# A nanobody interface on the ribonuclease P protein

A proline in an otherwise polar loop was the most distinctive residue of the site studied here, on the protein component of bacterial ribonuclease P. The binder was a 115-residue nanobody, numbered sequentially along its chain rather than by an antibody scheme. All structures and shifts in binding came from computation, not experiment.

Target sequence: MNTENEAEDRRLRRTERLLDGRDYRRVSRKGRRLTSRGFVMLVSPSRETETEQGPQAARLGMSASRRVGNAVTRNRVKRQIREWYRAEKHIIPGGKDYVLIVRRPAAGMSSGEIRQMLSRLIDQMSAKSQAGAVSRR

Starting binder: EVQLVESGGGLVQTGDSLRLSCAASGSTFSFHVMAWFRQAPGKQRELVARVSLDGDTTYADFAKVRFTISRDTAKQTVYLQMSSLRPEDTAVYYCAVRNGNSVYWGQGTQVTVSS

Here is the predicted structure of the unmutated complex.
């Protein structure tokens, strides 16, 4: 019963996963919303106070309802998301919790299309935060 | 090897301002998070502020009004502008950065605020 989860676990470390239902609810309720075709990403600062162990890593949670497709389809899209996340870690901001919600259009997308739509979400986040971070003297 | 060089600490009077700088070298990629922590005598090290790769910031409650964190990603440098300093702000201030699972710390710079 754990074979699929074990394969997915080997692609992302436990410290990179958003596992607690309360964290999902917090990010889903308060998170900044970003969209692309087939995906919604909700982003919130990590809730844990930073400790002597330093600034916190990014954590990713995923949600795909039955409306996206059957279990095989949903797990395929989730696997592509994890592969994208691992490959793009160097540009994904840390100190944040992410909930990535899969919508129906993603079910028919190729791996390349999925990666393109996910990267558009990161681009939106960087552009807006950079504009908002321009300081005055 | 990643190296962090902190500067800007010193002795100041209550009400003064200071700007801390921390330049990171030895990395060809941008850090996911850059942050300032502090440790006062007899206390545990605590977050002052952090700034994520996208420029988004988070502050400890005591820092929200008086301190401003910023980063220059091209120079891999993080700053902490401290204003309206109080004796309670006396501490060693540490720069810290994260790249994936690796966290790197600076040596610390002393900030002393006299009455």
């Amino acid at each position: 019963m754990n074979t699929e989860n074990e394969a997915e676990d080997r692609r992302l470390r436990r410290t990179e996963r958003l596992l607690d239902g309360r964290d999902y609810r917090r990010v889903s309720r308060k998170g900044r919303r970003l969209t692309s075709r087939g995906f919604v990403m909700l982003v919130s600062p990590s809730r844990e106070t930073e400790t002597e162990q330093g600034p916190q890593a990014a954590r990713l949670g995923m949600s795909a309802s039955r409306r996206v497709g059957n279990a095989v389809t949903r797990n395929r899209v989730k696997r592509q998301i994890r592969e994208w996340y691992r490959a793009e870690k160097h540009i994904i901001p840390g100190g944040k919790d992410y909930v990535l919600i899969v919508r129906r259009p993603a079910a028919g997308m190729s791996s390349g299309e999925i990666r393109q739509m996910l990267s558009r979400l990161i681009d939106q986040m960087s552009a807006k935060s950079q504009a908002g971070a321009v300081s005055r003297r | 090897e990643v190296q962090l060089v902190e500067s800007g600490g010193g002795l100041v009077q209550t009400g003064d301002s200071l700007r801390l700088s921390c330049a990171a070298s030895g990395s060809t990629f941008s850090f996911h998070v850059m942050a300032w922590f502090r440790q006062a005598p007899g206390k545990q090290r605590e977050l002052v502020a952090r700034v994520s790769l996208d420029g988004d910031t988070t502050y400890a409650d005591f820092a929200k009004v008086r301190f401003t964190i910023s980063r220059d990603t091209a120079k891999q440098t993080v700053y902490l502008q401290m204003s309206s300093l109080r004796p309670e702000d006396t501490a060693v201030y540490y720069c810290a950065v994260r790249n994936g699972n690796s966290v790197y710390w600076g040596q610390g710079t002393q900030v002393t605020v006299s009455s």

Initially, that proline, target Pro55, lay against binder Val33, Ala35, Phe37, Ala96 and Arg98, while the binder's CDR1 and CDR2 loops met the target segment from Lys89 to Lys96. Each variant was built on the current lead, the best binder up to that point.

## The proline loop and its flanks

With tryptophan in place of Ser52 and tyrosine in place of Arg98, the binder was predicted to grip the target far less well. Ser52 in CDR2 and Arg98 in CDR3 had hydrogen-bonded to the backbones of target Gly94 and Pro55, respectively. The variant could not be placed reliably, perhaps because bulky rings suited these close approaches poorly.

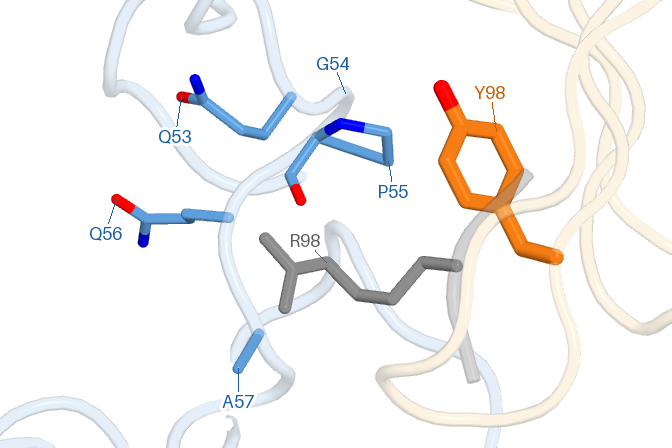
Tyrosine in place of Arg98 near target Pro55, Gln56 and Ala57, with the old side chain gray, the new one orange and target residues blue. Dashes in these pictures mark polar contacts in a single prediction; the text counts only contacts that most of the models share.

Modelling indicated that arginine in place of Ser30, with alanine in place of Tyr59, strengthened the interface, and this variant became the current lead. Neither position held the target steadily before or after. Elsewhere, binder Leu47 gained a backbone hydrogen bond with target Glu50, and binder Arg50 settled against target Ser46 and Gly95, suggesting an indirect benefit.

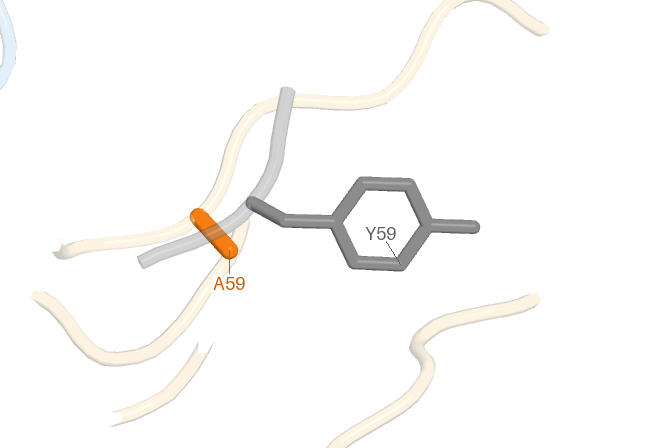
Alanine in place of Tyr59, with no target residue near enough to draw.

Once tyrosine stood in place of His32 and serine in place of Asp56, the binder was expected to bind far more loosely. Tyr32 still lay against target Lys89 and His90 but lacked the histidine's hydrogen bonds to their backbones. Ser56 replaced a salt bridge to target Lys96 with a hydrogen bond. Either loss could have contributed.

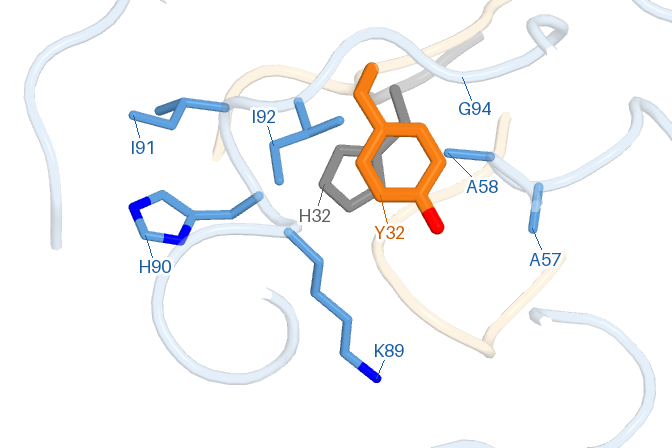
Tyrosine in place of His32 near target Lys89, His90 and Gly94.

The variant with serine in place of Thr58 was kept as the current lead, with better predicted binding. This CDR2 residue stayed against target Glu48 and added a hydrogen bond to it. Removing the methyl group may have let the hydroxyl turn toward the carboxylate.

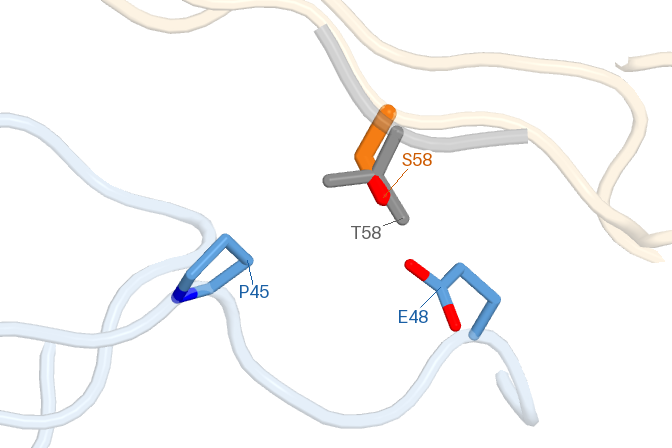
Serine in place of Thr58 near target Pro45 and Glu48.

As a variant of the current lead, the design with valine in place of Ala35 and leucine in place of Ser52 was a far weaker predicted binder. Val35 still met target Pro55. Leu52 rested on target Gly95 and Lys96 but, lacking a hydroxyl, gave up the hydrogen bond to Gly94. Binder His32 also lost bonds to target Lys89 and Gly94, suggesting that the disturbance spread.

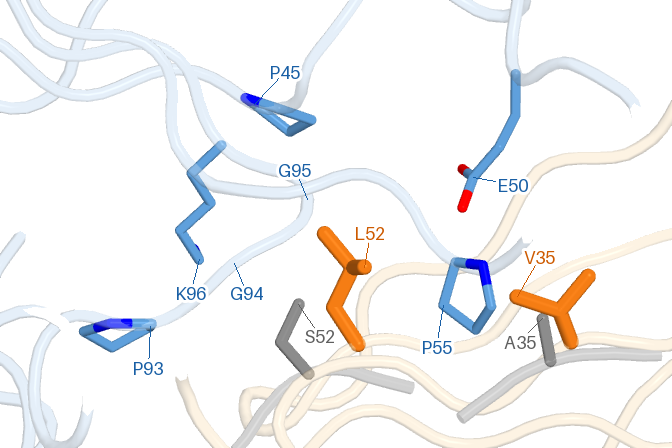
Leucine in place of Ser52 and valine in place of Ala35 near target Pro55, Gly94, Gly95 and Lys96.

## Around target Lys89, Glu48 and Pro55

Glutamine in place of His32, glycine in place of Asp56 and methionine in place of Ser102 together read as a gain in predicted affinity, and all were carried forward. Gln32 preserved hydrogen bonds to the backbones of target His90 and Gly94, Gly56 surrendered the salt bridge to target Lys96, and Met102 made no lasting contact. Binder Asn101 gained hydrogen bonds to target Arg13 and Lys89, which may have helped, although no single change could be credited.

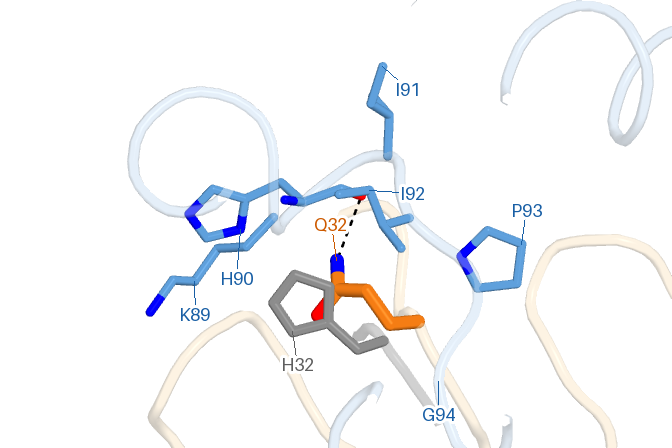
Glutamine in place of His32 near target Lys89, His90 and Gly94.

With asparagine in place of Val33, proline in place of Ser52 and glutamine in place of Asn101, the modelled grip was far worse. Asn33 added a hydrogen bond to the backbone of target Gln56, and Gln101 traded bonds to target Arg13 and Lys89 for bonds to Thr15 and Glu16. Pro52 lost the bond to target Gly94, and binder Gln32 parted from target His90. The new polar contacts apparently did not compensate.

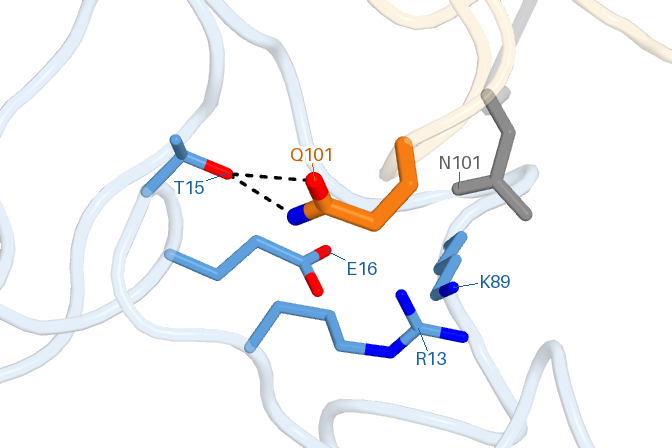
Glutamine in place of Asn101 near target Arg13, Thr15, Glu16 and Lys89.

According to the model, aspartate in place of Ser58 weakened the interface. The side chain left target Glu48 for Pro45, plausibly through repulsion between carboxylates. Framework residues Phe37, Gln44 and Leu47 of the binder also lost contacts with the same acidic target loop.

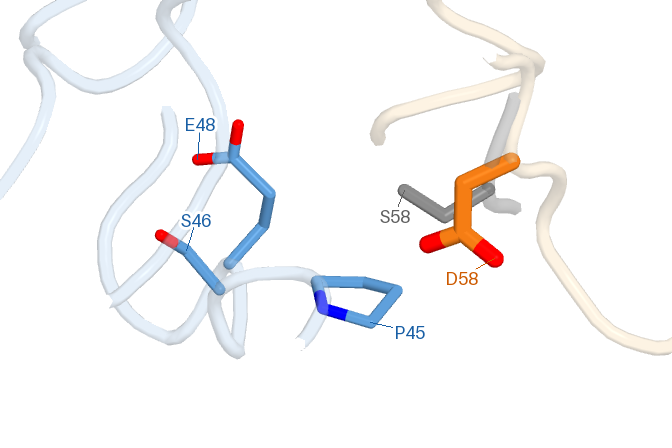
Aspartate in place of Ser58 near target Pro45, Ser46 and Glu48.

Once tryptophan was put in place of Arg98, predicted binding became far looser, and no dependable arrangement of the complex emerged. The arginine had bonded to the backbone of target Pro55 while lying along Gln56 and Ala57. A rigid indole probably could not reproduce that reach and geometry.

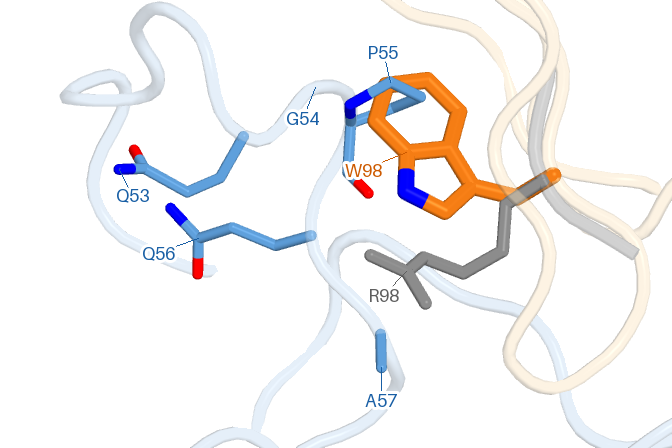
Tryptophan in place of Arg98, overlaid on the earlier design's pose, near target Pro55, Gln56 and Ala57.

## CDR2 and the segment around target Pro93

The variant with threonine in place of Val33, tyrosine in place of Asp54 and glutamate in place of Gly100 was dropped, its computed binding far worse. Thr33 kept target Pro55 but lost Gly94, and Tyr54 forfeited the aspartate's contacts with target Pro93, Lys96 and Ser129. Glu100, where glycine had only grazed the target, formed a salt bridge with target Arg13, seemingly too little to offset these losses.

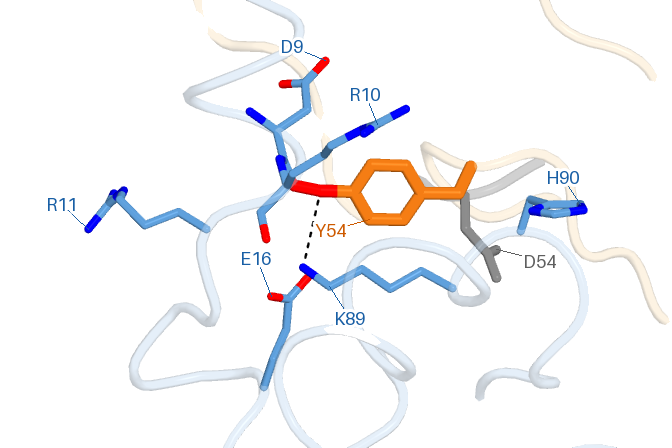
Tyrosine in place of Asp54, with the old binder overlaid on the new pose and target Arg10, Glu16, Lys89 and His90 among the residues drawn.

Relative to the current lead, tyrosine in place of Arg50, asparagine in place of Ser52 and tyrosine in place of Arg98 gave a far weaker predicted binder, of uncertain placement. Arg50 had bonded to the backbones of target Ser46, Arg47 and Gly95 and paired with Glu50. All three replaced side chains had held target backbone, so their separate effects could not be resolved.

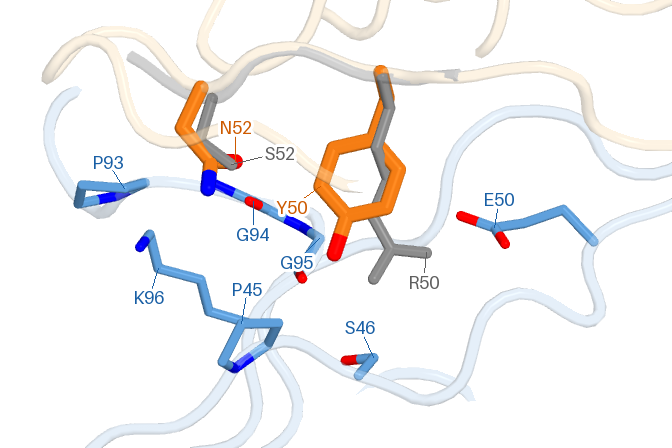
Tyrosine in place of Arg50 and asparagine in place of Ser52, overlaid on the earlier design's pose, near target Ser46, Glu50, Gly94 and Gly95.

The reading for methionine in place of Arg30, tryptophan in place of Leu53 and tyrosine in place of Asp54 was a large loss of predicted affinity, without a well-defined complex. Arg30 had been peripheral, whereas Leu53 had covered target Ile91 and Pro93, and Asp54 had paired with target Lys96. Two adjacent aromatics may have crowded this segment while removing a favorable charge.

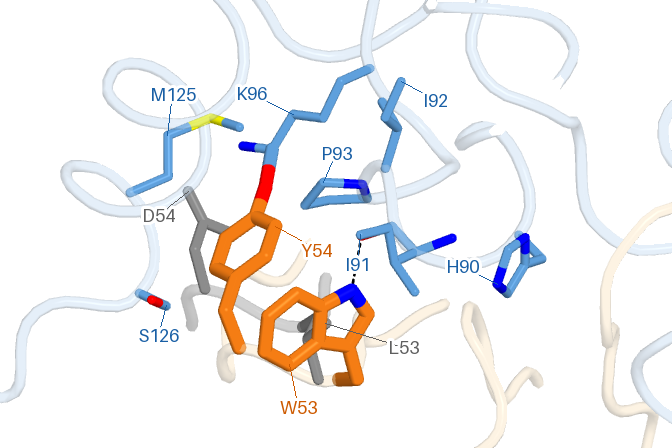
Tyrosine in place of Asp54 and tryptophan in place of Leu53 near target Ile91, Pro93 and Lys96.

## The pocket around target Pro55

With threonine in place of Val33 as the only change, the binder was predicted to grip less well. Contact with target Pro55 again survived while that with Gly94 disappeared. Because the two side chains are similar in shape, the position appeared to prefer a methyl to a hydroxyl.

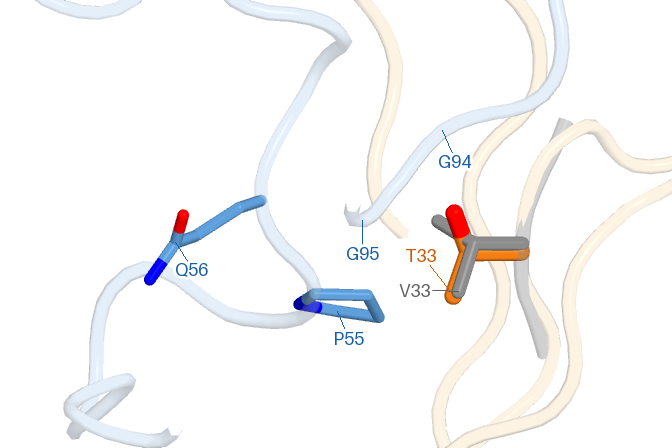
Threonine in place of Val33 near target Pro55 and Gly94.

The model suggested that glycine in place of Ala96 left the interface about as strong, and the current lead was retained. Alanine had rested against target Pro55, which glycine scarcely reached, so this methyl probably contributed little.

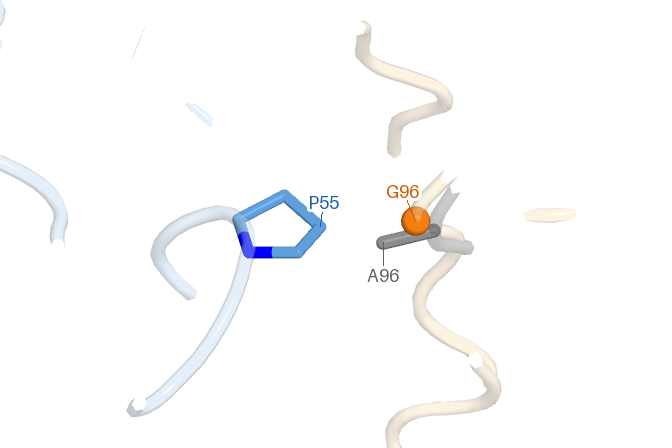
Glycine in place of Ala96 near target Pro55.

## The CDR2 and CDR3 surfaces

Once tyrosine was introduced in place of Leu53 and aspartate in place of Ser58, the binder was expected to hold far more loosely. Tyr53 kept target Pro93 but lost Ile91, and Asp58 again left target Glu48. Aspartate alone had cost less, implying an additional penalty from the tyrosine.

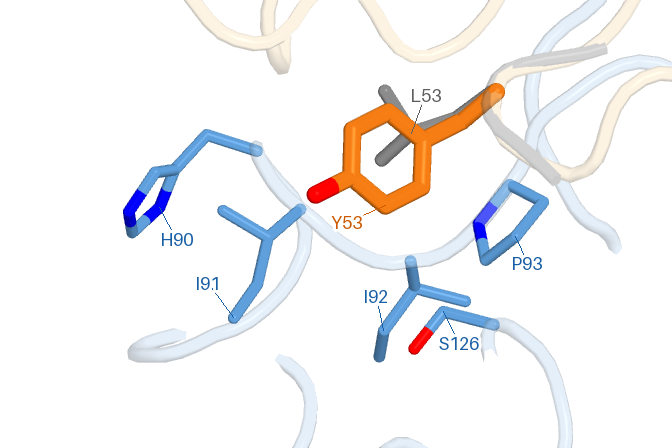
Tyrosine in place of Leu53 near target Ile91 and Pro93.

The variant with tyrosine in place of Gly56 and lysine in place of Asn99 was set aside for weaker predicted binding. Tyr56 gained packing against target Pro45 and Lys96, but Lys99 lost the asparagine's hydrogen bond to target His90, and binder Asn101 lost its bond to target Arg13. A positive charge may have been unwelcome beside this basic patch.

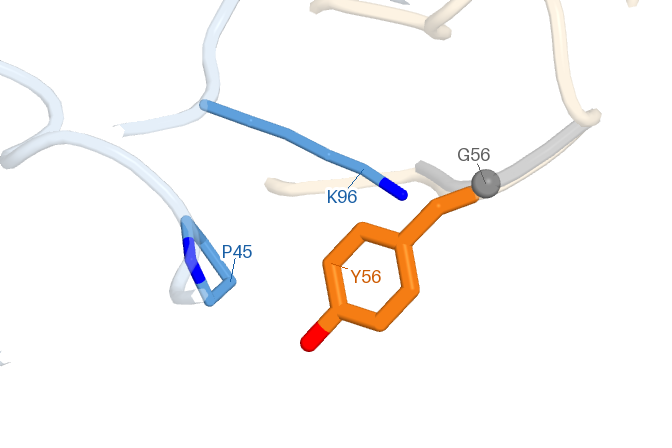
Tyrosine in place of Gly56 near target Pro45 and Lys96.

Built on the current lead, the variant with leucine in place of Arg50 and glycine in place of Arg98 was a far weaker binder in the model, with no trustworthy orientation. Neither replacement offered side-chain hydrogen bonds to the target backbone or a charge for target Glu50, which probably explained the decline.

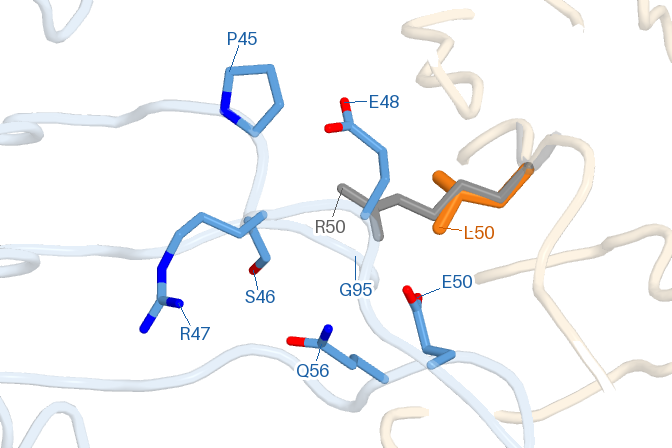
Leucine in place of Arg50, overlaid on the earlier design's pose, near target Ser46, Arg47, Glu50 and Gly95.

## The interface as a whole

The best design carried Arg30, Gln32, Gly56, Ser58, Ala59 and Met102, and was predicted to bind far better than the starting nanobody.

Final binder: EVQLVESGGGLVQTGDSLRLSCAASGSTFRFQVMAWFRQAPGKQRELVARVSLDGGTSAADFAKVRFTISRDTAKQTVYLQMSSLRPEDTAVYYCAVRNGNMVYWGQGTQVTVSS

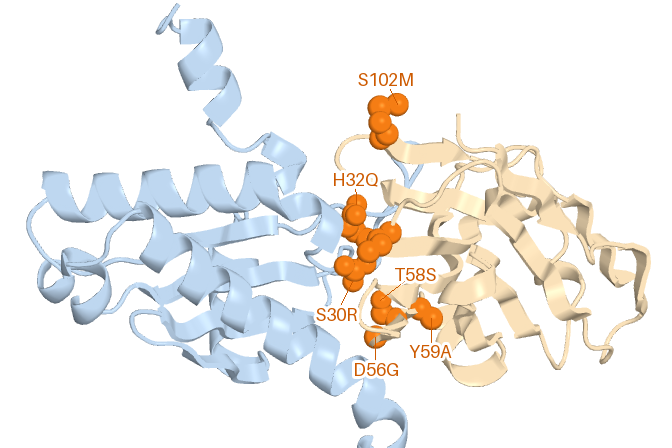
The final complex, with the target pale blue, the binder pale orange and side chains that differ from the start as orange spheres.

The predictions favored a binder that hydrogen-bonded to the target's backbone through long arginines at positions 50 and 98, a small serine at 52 and glutamine at 32. Of these, only Arg98 was tested alone. They also favored aliphatic packing, with binder Val33 against target Pro55 and Gly94, and binder Leu53 against target Ile91 and Pro93. Around this core, binder Asp54 paired with target Lys96, binder Asn99 and Asn101 bonded to the basic patch, and a small, neutral Ser58 joined framework residues in holding the target's acidic loop.

The methyl of binder Ala96 and the salt bridge from binder position 56 appeared dispensable. The predictions argued against a polar residue at 33, a negative charge at 58 and replacement of Arg98. On the less direct evidence of combined changes, they also disfavored replacing Arg50 or Ser52 and placing aromatics at 32, 53 or 54, even where new contacts formed elsewhere.